# Reading a nanobody interface with Immunity protein 22

The target is Immunity protein 22, from Bacillota: MKTYYVWIGTFEECDFEEYWDNETYENETELWKKGQRAKPGEDLKCGFCKEMGLEEFDKKDFWFSVRTSLCNTRELAKDYIADLDEFERKCKEKGILEGNVIWGVSVDDFPDLEPEACGSMAYVGEVEC

The starting binder is a nanobody, numbered sequentially along its chain: QLQLVESGGGLVQAGGSMRLSCAASGTIEDYVVGWHRQAPGKQRELVARIFLGYTKYDDSVKGRFTISRDNTKNTVYLQMNSLKVEDTAVYYCAARPLTYRPGGDDPGKYWGQGTQVTVSS

Folding the sequences together gives this model.
């Protein structure tokens, strides 16, 4: 059982892929390290990496679910979160009632992350999954 | 594993129109689906994508191209109008899942084999 930083958000116009998918920046960084390309600018990073000050993260470090419509927090979390009652309580304490995206990033792999710096999603807390 | 097959490409005169189709082997409702293109000697670039009924277009094709989806046929379309010689490329359909967890399906894109679009002057 792993602990994750968890966020809930509402994304329109296909914006969530641009928020998490850092592949373009990471590919250009590898070409730069090989001497084949100039160092990529910060504007090429995905939204999450820009907000968190990250260069990269691995597929093993995260999970997500995107829904076709707004869902309450319990419905968003039900397939990912071990204790839904506690999760829902954390959400209510922060006034987080619904969203169409839930996003989790490994605490163990990013122990120094500042999750409340995220402007794009509402941070719920550290949650066991 | 989702498989994608593009069709509808060919030769067209500048100013003309063409419709591309991307047929999926299964349900695409749970995917972000997009069209990409690659001209000779250039990197593959996003042209258009459709996500939860929302669309997004590269600036170079805005107002000329329209992406649409028919979930009952598991097919995504790219209607291309006012075609320019610069639109000449191999067009690829791509799909990415809406959900992901470690150890599950790859969150990376599933790609078709592409269809050639050639715009003559």
């Amino acid at each position: 059982m792993k602990t994750y930083y968890v966020w809930i958000g509402t994304f329109e116009e296909c914006d969530f892929e641009e928020y998490w998918d850092n592949e373009t920046y990471e590919n250009e960084t590898e070409l730069w390290k090989k001497g084949q390309r100039a160092k990529p600018g910060e504007d090429l990073k995905c939204g999450f990496c820009k907000e968190m000050g990250l260069e990269e993260f691995d597929k093993k470090d995260f999970w997500f679910s995107v829904r076709t419509s707004l869902c309450n927090t319990r419905e968003l979390a039900k397939d990912y979160i071990a204790d839904l009652d506690e999760f829902e309580r954390k959400c209510k304490e922060k006034g987080i009632l619904e969203g169409n995206v839930i996003w989790g990033v490994s605490v163990d792999d990013f122990p120094d992350l500042e999750p409340e710096a995220c402007g794009s999603m509402a941070y719920v807390g550290e949650v066991e999954c | 594993q989702l498989q994608l097959v593009e069709s509808g490409g060919g030769l067209v005169q500048a100013g003309g129109s063409m419709r591309l189709s991307c047929a999926a082997s299964g349900t695409i409702e749970d995917y972000v689906v997009g069209w990409h293109r690659q001209a000779p000697g250039k990197q593959r670039e996003l042209v258009a994508r459709i996500f939860l009924g929302y669309t997004k277009y590269d600036d170079s094709v805005k107002g000329r191209f329209t992406i649409s989806r028919d979930n009952t046929k598991n097919t995504v379309y790219l209607q291309m109008n006012s075609l320019k010689v610069e639109d000449t490329a191999v067009y690829y359909c791509a799909a990415r899942p809406l959900t992901y967890r470690p150890g599950g399906d790859d969150p990376g894109k599933y790609w078709g084999q592409g269809t050639q679009v050639t715009v003559s002057s």

Every complex here is modeled, and every binding outcome is predicted from those models rather than measured.

## 1. G108P

The G108P mutant is predicted to be a far weaker binder than the reference, our starting design. Binder G108, in CDR3, has no steady contact with the target, yet with proline there the nanobody cannot be placed reliably. Lost side-chain contacts don't explain this; perhaps the loop, in this sequence, needs glycine's backbone freedom.

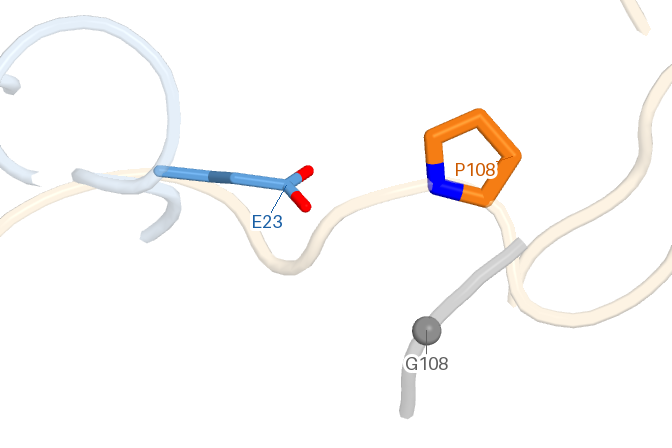
G108P laid onto the reference pose near target E23, with the old side chain gray, the new one orange and the target blue. The close-ups each come from a single predicted structure, whose polar contacts are dashed; the text counts only contacts that most of the models share.

## 2. Y54K, P97Q and Y100D

Together, Y54K, P97Q and Y100D likely make a much looser binder than the reference. Binder Y54, in CDR2, rests against target E13, and P97, in CDR3, grazes F64. Binder Y100 lies against target K59, F62 and F64 and hydrogen-bonds to the K59 and F64 backbones. The mutant has no dependable pose. I suspect the cost of putting a carboxylate on that aromatic patch, but the changes can't be separated.

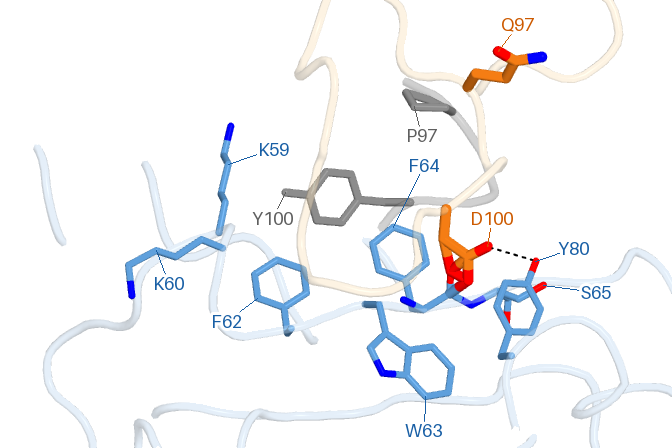
Y100D and P97Q, with target K59, F62, W63 and F64.

## 3. I50F, K56N and P102D

What I50F, K56N and P102D do, basically, is sharply reduce predicted binding. In the binder's CDR2, I50 has no consistent partner and K56 only brushes target D15, while P102 in CDR3 sits against target K60 and F62. No convincing complex emerges. Aspartate would remove proline's nonpolar ring and backbone restraint, though the bulkier F50 might also disturb the nanobody itself.

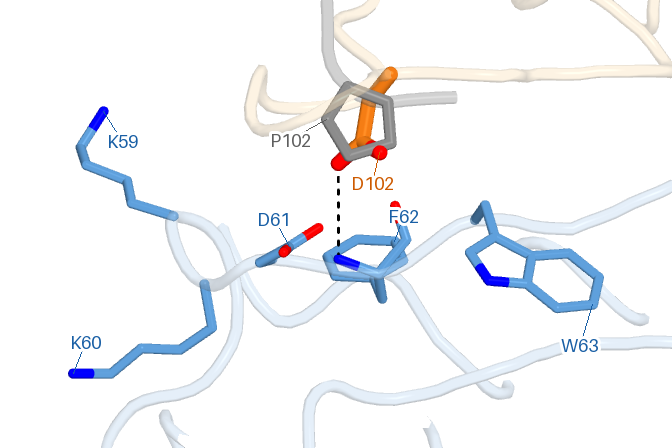
P102D beside target K60, D61, F62 and W63.

## 4. Y54H

Set against the reference, the Y54H mutant is essentially indistinguishable in computed binding. The binder's tyrosine leans on target E13; the smaller histidine gives that up and just reaches target T68. The contact between this ring and E13 therefore seems dispensable. The reference keeps tyrosine.

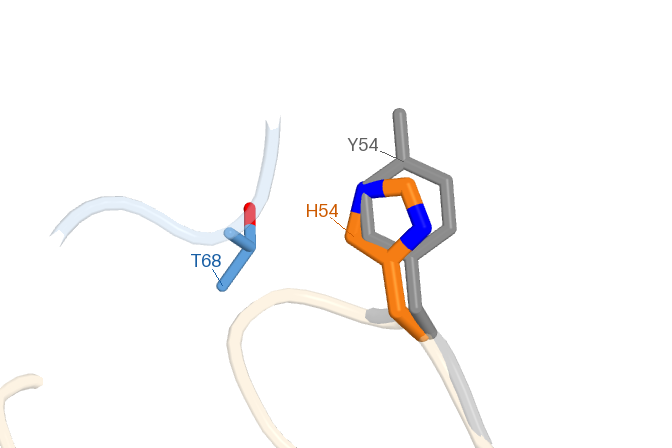
Y54H near target T68, with the old binder laid onto the new pose.

## 5. R49N, R101E and P102D

According to the model, R49N, R101E and P102D greatly decrease binding. Binder R49, in CDR2, forms salt bridges with target E17 and E18 and hydrogen-bonds to the C14 backbone. Binder R101, in CDR3, bonds to the backbone of target D79 and lies against Y80. Both arginines go, along with the P102 ring, and the mutant's placement is uncertain. Shifting so much charge toward negative probably suits this acidic surface poorly.

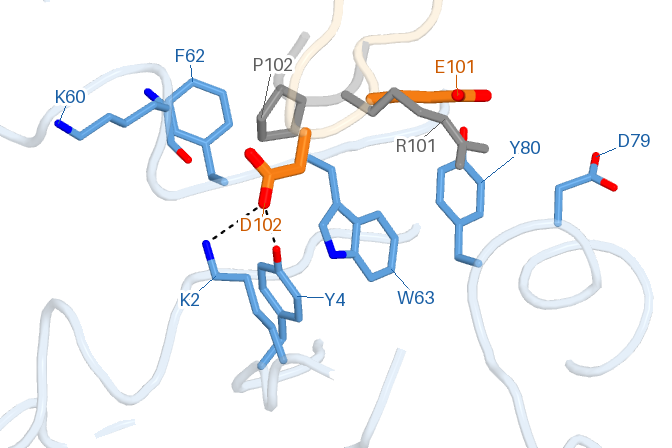
P102D and R101E, with target K60, F62, D79 and Y80.

## 6. R49M, Y100Q and P102Y

There is reason to expect that R49M, Y100Q and P102Y make binding weaker. On the binder, methionine cannot replace R49's salt bridges, glutamine lacks the ring that Y100 lays against target F62 and F64, and tyrosine is much larger than P102. Any of these could matter, and there is no trustworthy pose to tell us which.

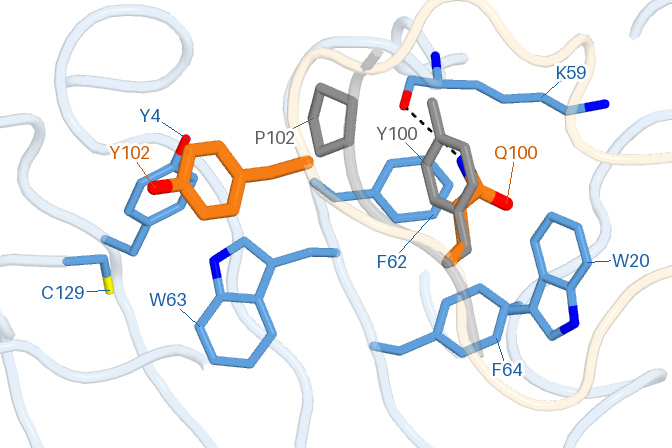
Y100Q and P102Y, with target K59, F62, W63 and F64.

## 7. T99D

The T99D mutant is predicted to bind no differently from the reference. Binder T99, in CDR3, touches S65 on a target strand; aspartate keeps that contact and adds a hydrogen bond to it. The new bond may only repay the cost of taking water away from the carboxylate. Threonine stays.

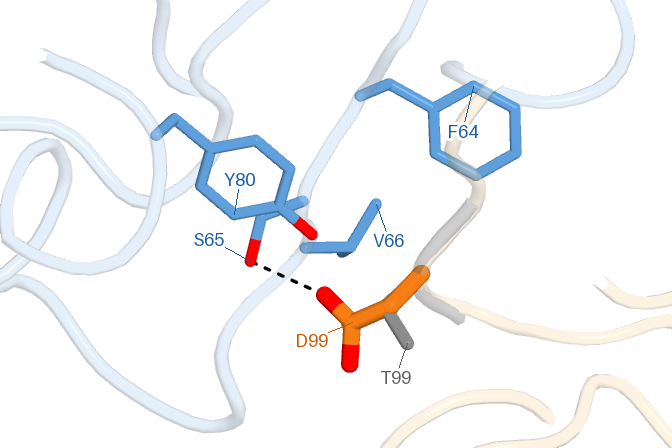
T99D beside target F64, S65, V66 and Y80.

## 8. R96P, R101P and K109R

R96P, R101P and K109R, all in CDR3, likely make the binder far looser than the reference. Binder R96 lies against target E17 and W20 and pairs its charge with E17 and D21; binder K109 also pairs with E17. The mutant finds no clear seat on the target. The prolines remove the R96 and R101 side chains and constrain the loop, which could be enough, but K109R may share the blame.

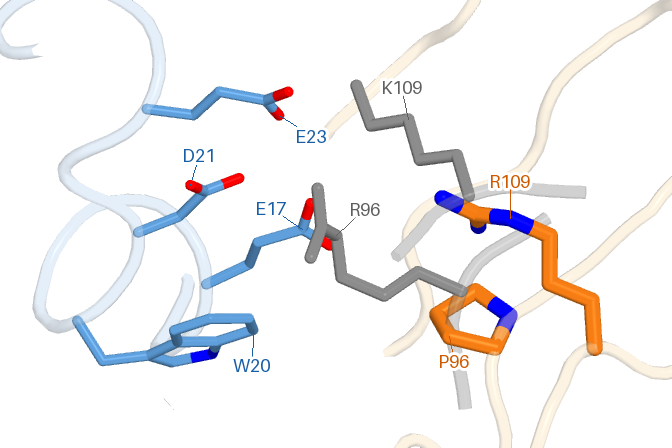
R96P and K109R, with target E17, W20, D21 and E23.

## 9. V32Y

What V32Y does, basically, is leave predicted binding as it was. Binder V32, in CDR1, makes only glancing contact with target E17, whereas tyrosine reaches over to lie against C14. There seems to be room for a ring here but little reward for it, and the change is not kept.

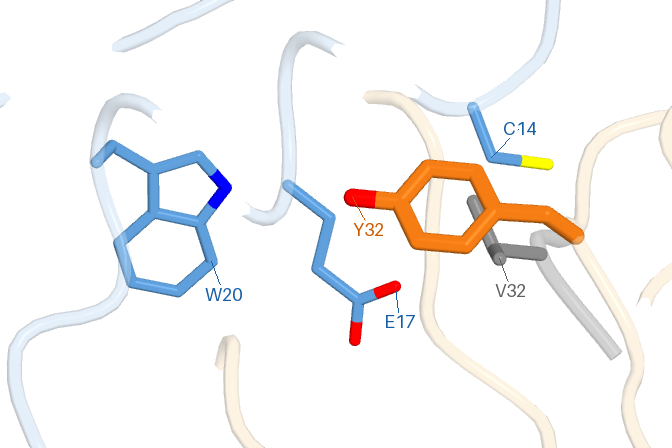
V32Y, with target C14, E17 and W20.

## 10. K56L, R101Y and D106Y

Compared with the reference, the mutant carrying K56L, R101Y and D106Y is far inferior in computed binding. The binder loses the lysine near target D15, the arginine that bonds to the D79 backbone, and the CDR3 aspartate that forms a salt bridge with K59. Uncharged replacements may serve these polar partners badly, but the pose is too uncertain to show new contacts.

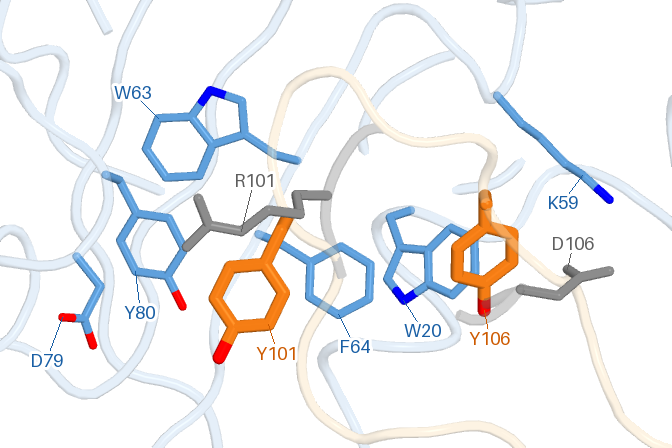
R101Y and D106Y, with target K59, W63, D79 and Y80.

## 11. F51R

According to the model, F51R decreases binding. Binder F51, in CDR2, makes a hydrophobic contact with target V66. Arginine instead lies along target E13 and C14 and hydrogen-bonds to the E13 backbone. Those contacts apparently fail to make up for the ring, so adding positive charge is no general recipe here, even beside acidic residues.

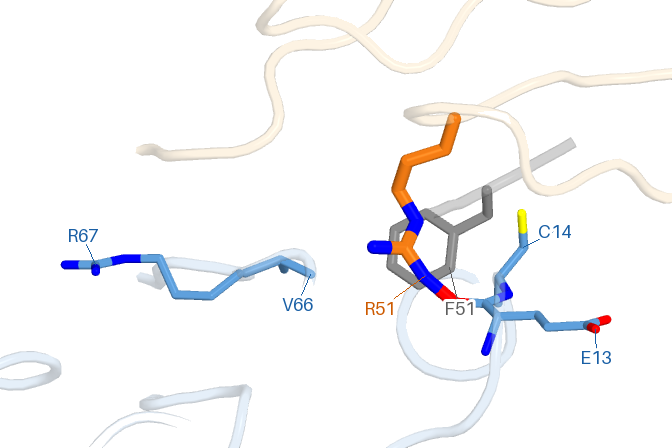
F51R, with target E13, C14, V66 and R67.

## 12. R96M

There is reason to expect that R96M makes binding much stronger, and this mutant becomes the reference. Binder M96 still lies against target E17 and W20 but gives up arginine's salt bridges to E17 and D21. My reading is that a flexible, nonpolar chain suits the tryptophan better and avoids the cost of partly burying a charge.

Contacts shift elsewhere too. In the binder's framework, the G41 backbone gains a hydrogen bond to target R37, and Q43 settles against E28 and L44, while binder D106 and P107 lose their hold on target K59. The gain may therefore not be wholly local.

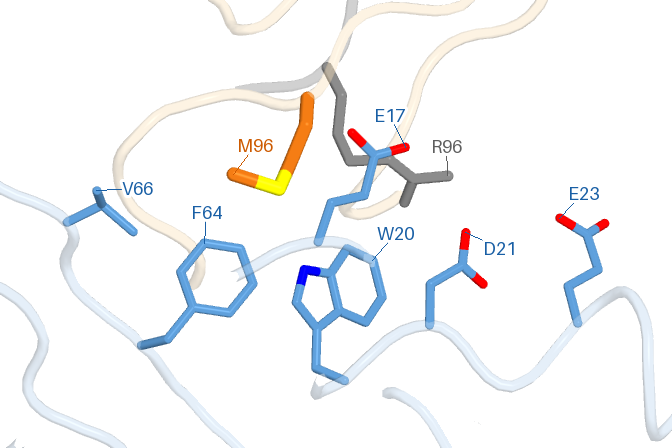
R96M, with target E17, W20, D21 and F64.

## 13. F51V

The F51V mutant is predicted to be a weaker binder than the new reference. With M96 present, binder F51 rests on target E13, and valine does too. Binder M96 gains contact with target F64, but the G41 bond to target R37 is lost, as is a salt bridge from binder K56 to target E18. Since both arginine and valine fall short, the broad aromatic ring may help seat the nanobody.

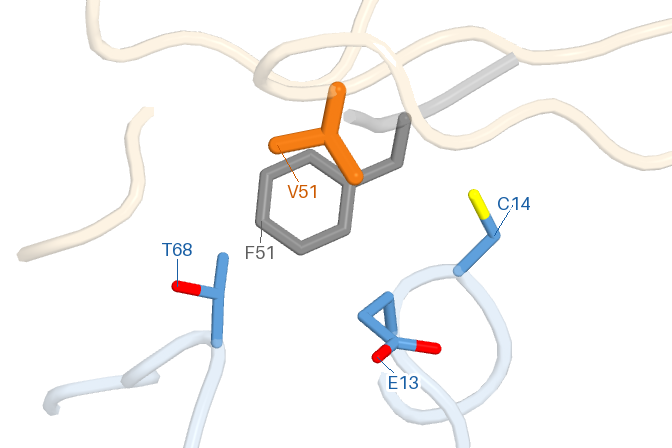
F51V, with target E13, C14 and T68.

## 14. K109R

K109R likely makes the binder much looser than the reference. Lysine and arginine at this binder position both lie against target E17 and form salt bridges with E17 and D21. The one visible loss is the distant bond from binder G41 to target R37, so the local contacts don't explain a drop this large.

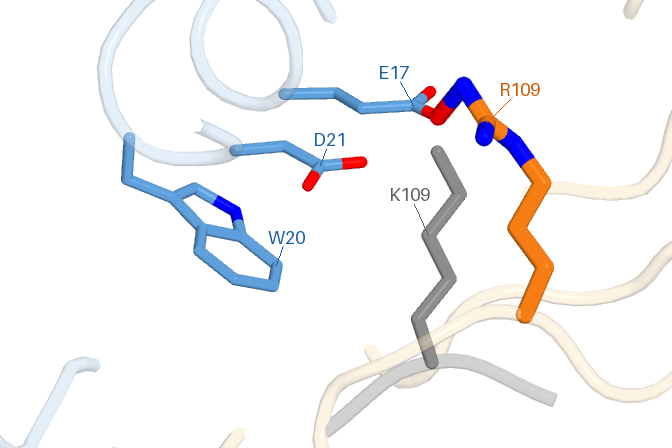
K109R, with target E17, W20 and D21.

## 15. T99N

What T99N does, basically, is leave modeled binding where it was. The binder's asparagine trades threonine's close contact with target S65 for a hydrogen bond to it. Taken with the aspartate result, this suggests a position that tolerates small polar residues without much preference. The reference is unchanged.

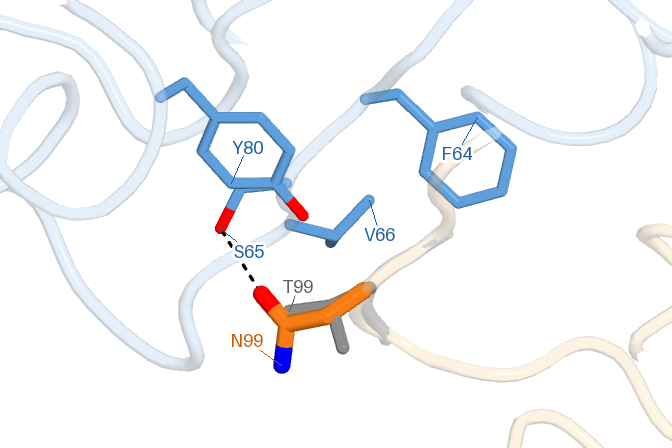
T99N beside target F64, S65, V66 and Y80.

## 16. I28V, L52F and P107D

Set against the reference, the mutant with I28V, L52F and P107D shows about equal predicted binding. Binder position 28, in CDR1, has no steady target contact either way, and position 52, in CDR2, meets target T68 as leucine or phenylalanine. In CDR3, D107 turns a faint contact with target K59 into a salt bridge.

Elsewhere, binder R49 gains a bond to the target's E13 backbone and binder K109 reaches W20. In exchange, binder R49 and Y54 no longer rest on target E17 and E13 respectively, and K56 loses its bridge to E18. Gains and losses may simply cancel, and nothing is carried forward.

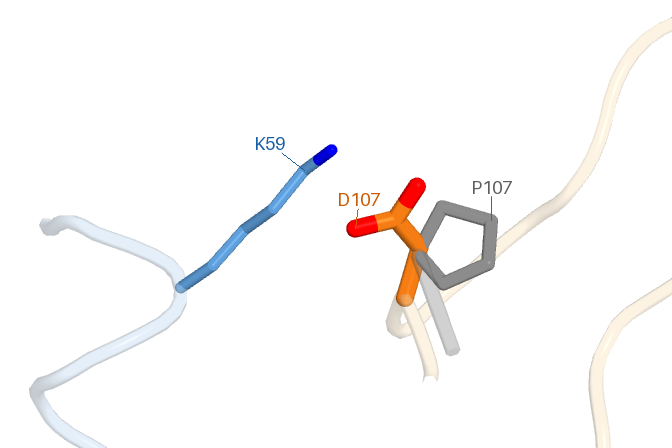
P107D beside target K59.

## 17. T99N, G108P and K109R

According to the model, T99N, G108P and K109R together increase binding, and they join M96 in the reference. Where binder G108 only skims target W20 and F64, proline nestles against W20, K59, F62 and F64. Binder N99 hydrogen-bonds to target S65, and R109 keeps the bridges to E17 and D21 while now lying against D21 too. Binder M96 gains target F64, and R49 no longer rests on E17.

Proline's fit against the aromatic patch is a tempting explanation, but no mutant isolates it in this background. Alone, G108P is strongly unfavorable in the starting design; with M96, K109R is strongly unfavorable and T99N neutral. The benefit seems to depend on the combination, perhaps because M96 lets the loop present proline to that patch.

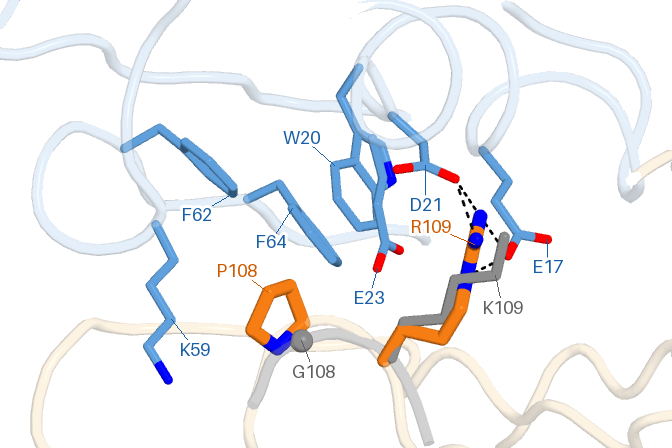
K109R and G108P, with target E17, W20, D21, K59, F62 and F64.

## 18. M96F

There is reason to expect that M96F makes binding weaker. Phenylalanine keeps the binder's contacts with target E17 and W20 but loses F64, and binder R109 no longer lies closely against E17. A rigid ring probably fits this space less well than a chain that can bend, so hydrophobicity alone seems insufficient. Methionine stays.

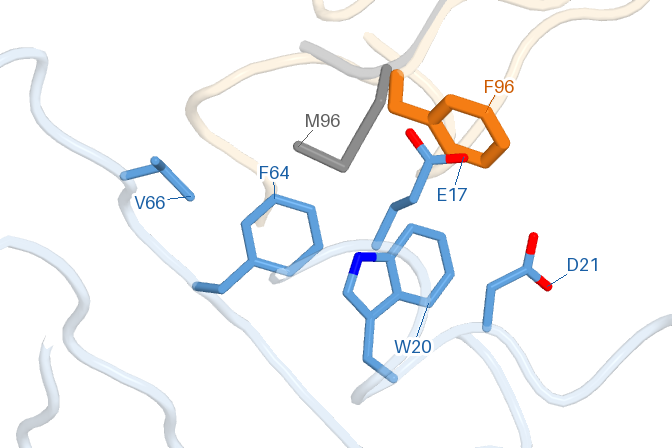
M96F, with target E17, W20, D21 and F64.

## What this target wants from a binder

The best design carries R96M, T99N, G108P and K109R: QLQLVESGGGLVQAGGSMRLSCAASGTIEDYVVGWHRQAPGKQRELVARIFLGYTKYDDSVKGRFTISRDNTKNTVYLQMNSLKVEDTAVYYCAAMPLNYRPGGDDPPRYWGQGTQVTVSS

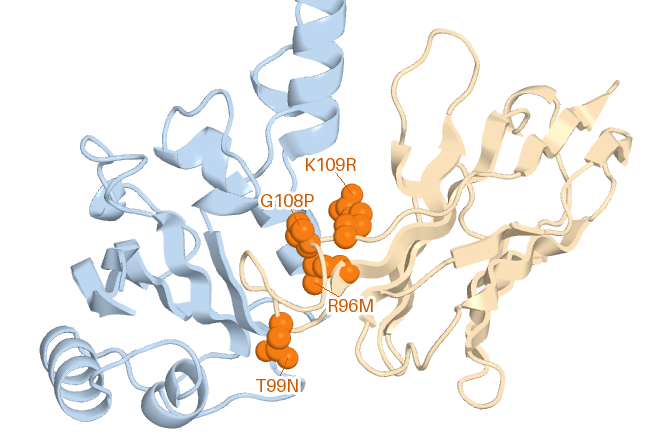
The final complex, with the target pale blue, the binder pale orange and the side chains that differ from the start as orange spheres.

This design is predicted to bind far better than the start, and its interface is modeled with confidence. CDR3 carries much of it: binder L98 and Y100 pair backbone to backbone with target V66 and F64. The predictions favor nonpolar cover over target W20, F62 and F64, supplied by binder Y100, P102, P108 and a flexible M96, the only change that helps on its own.

Around that patch they favor basic binder side chains: R49 and K56 facing target E18, R109 facing E17 and D21, and R101 reaching the D79 backbone. They also favor an aromatic ring at binder position 51, while positions 32, 52, 54 and 99 tolerate the substitutions tried.

The predictions argue against arginine or a rigid ring at binder position 96, and against stripping out R49, Y100, R101 or P102, although those residues are only ever changed alongside others. An extra hydrogen bond or salt bridge is not enough to improve computed binding, and P108 and R109 are favored only as part of the combination with M96 and N99.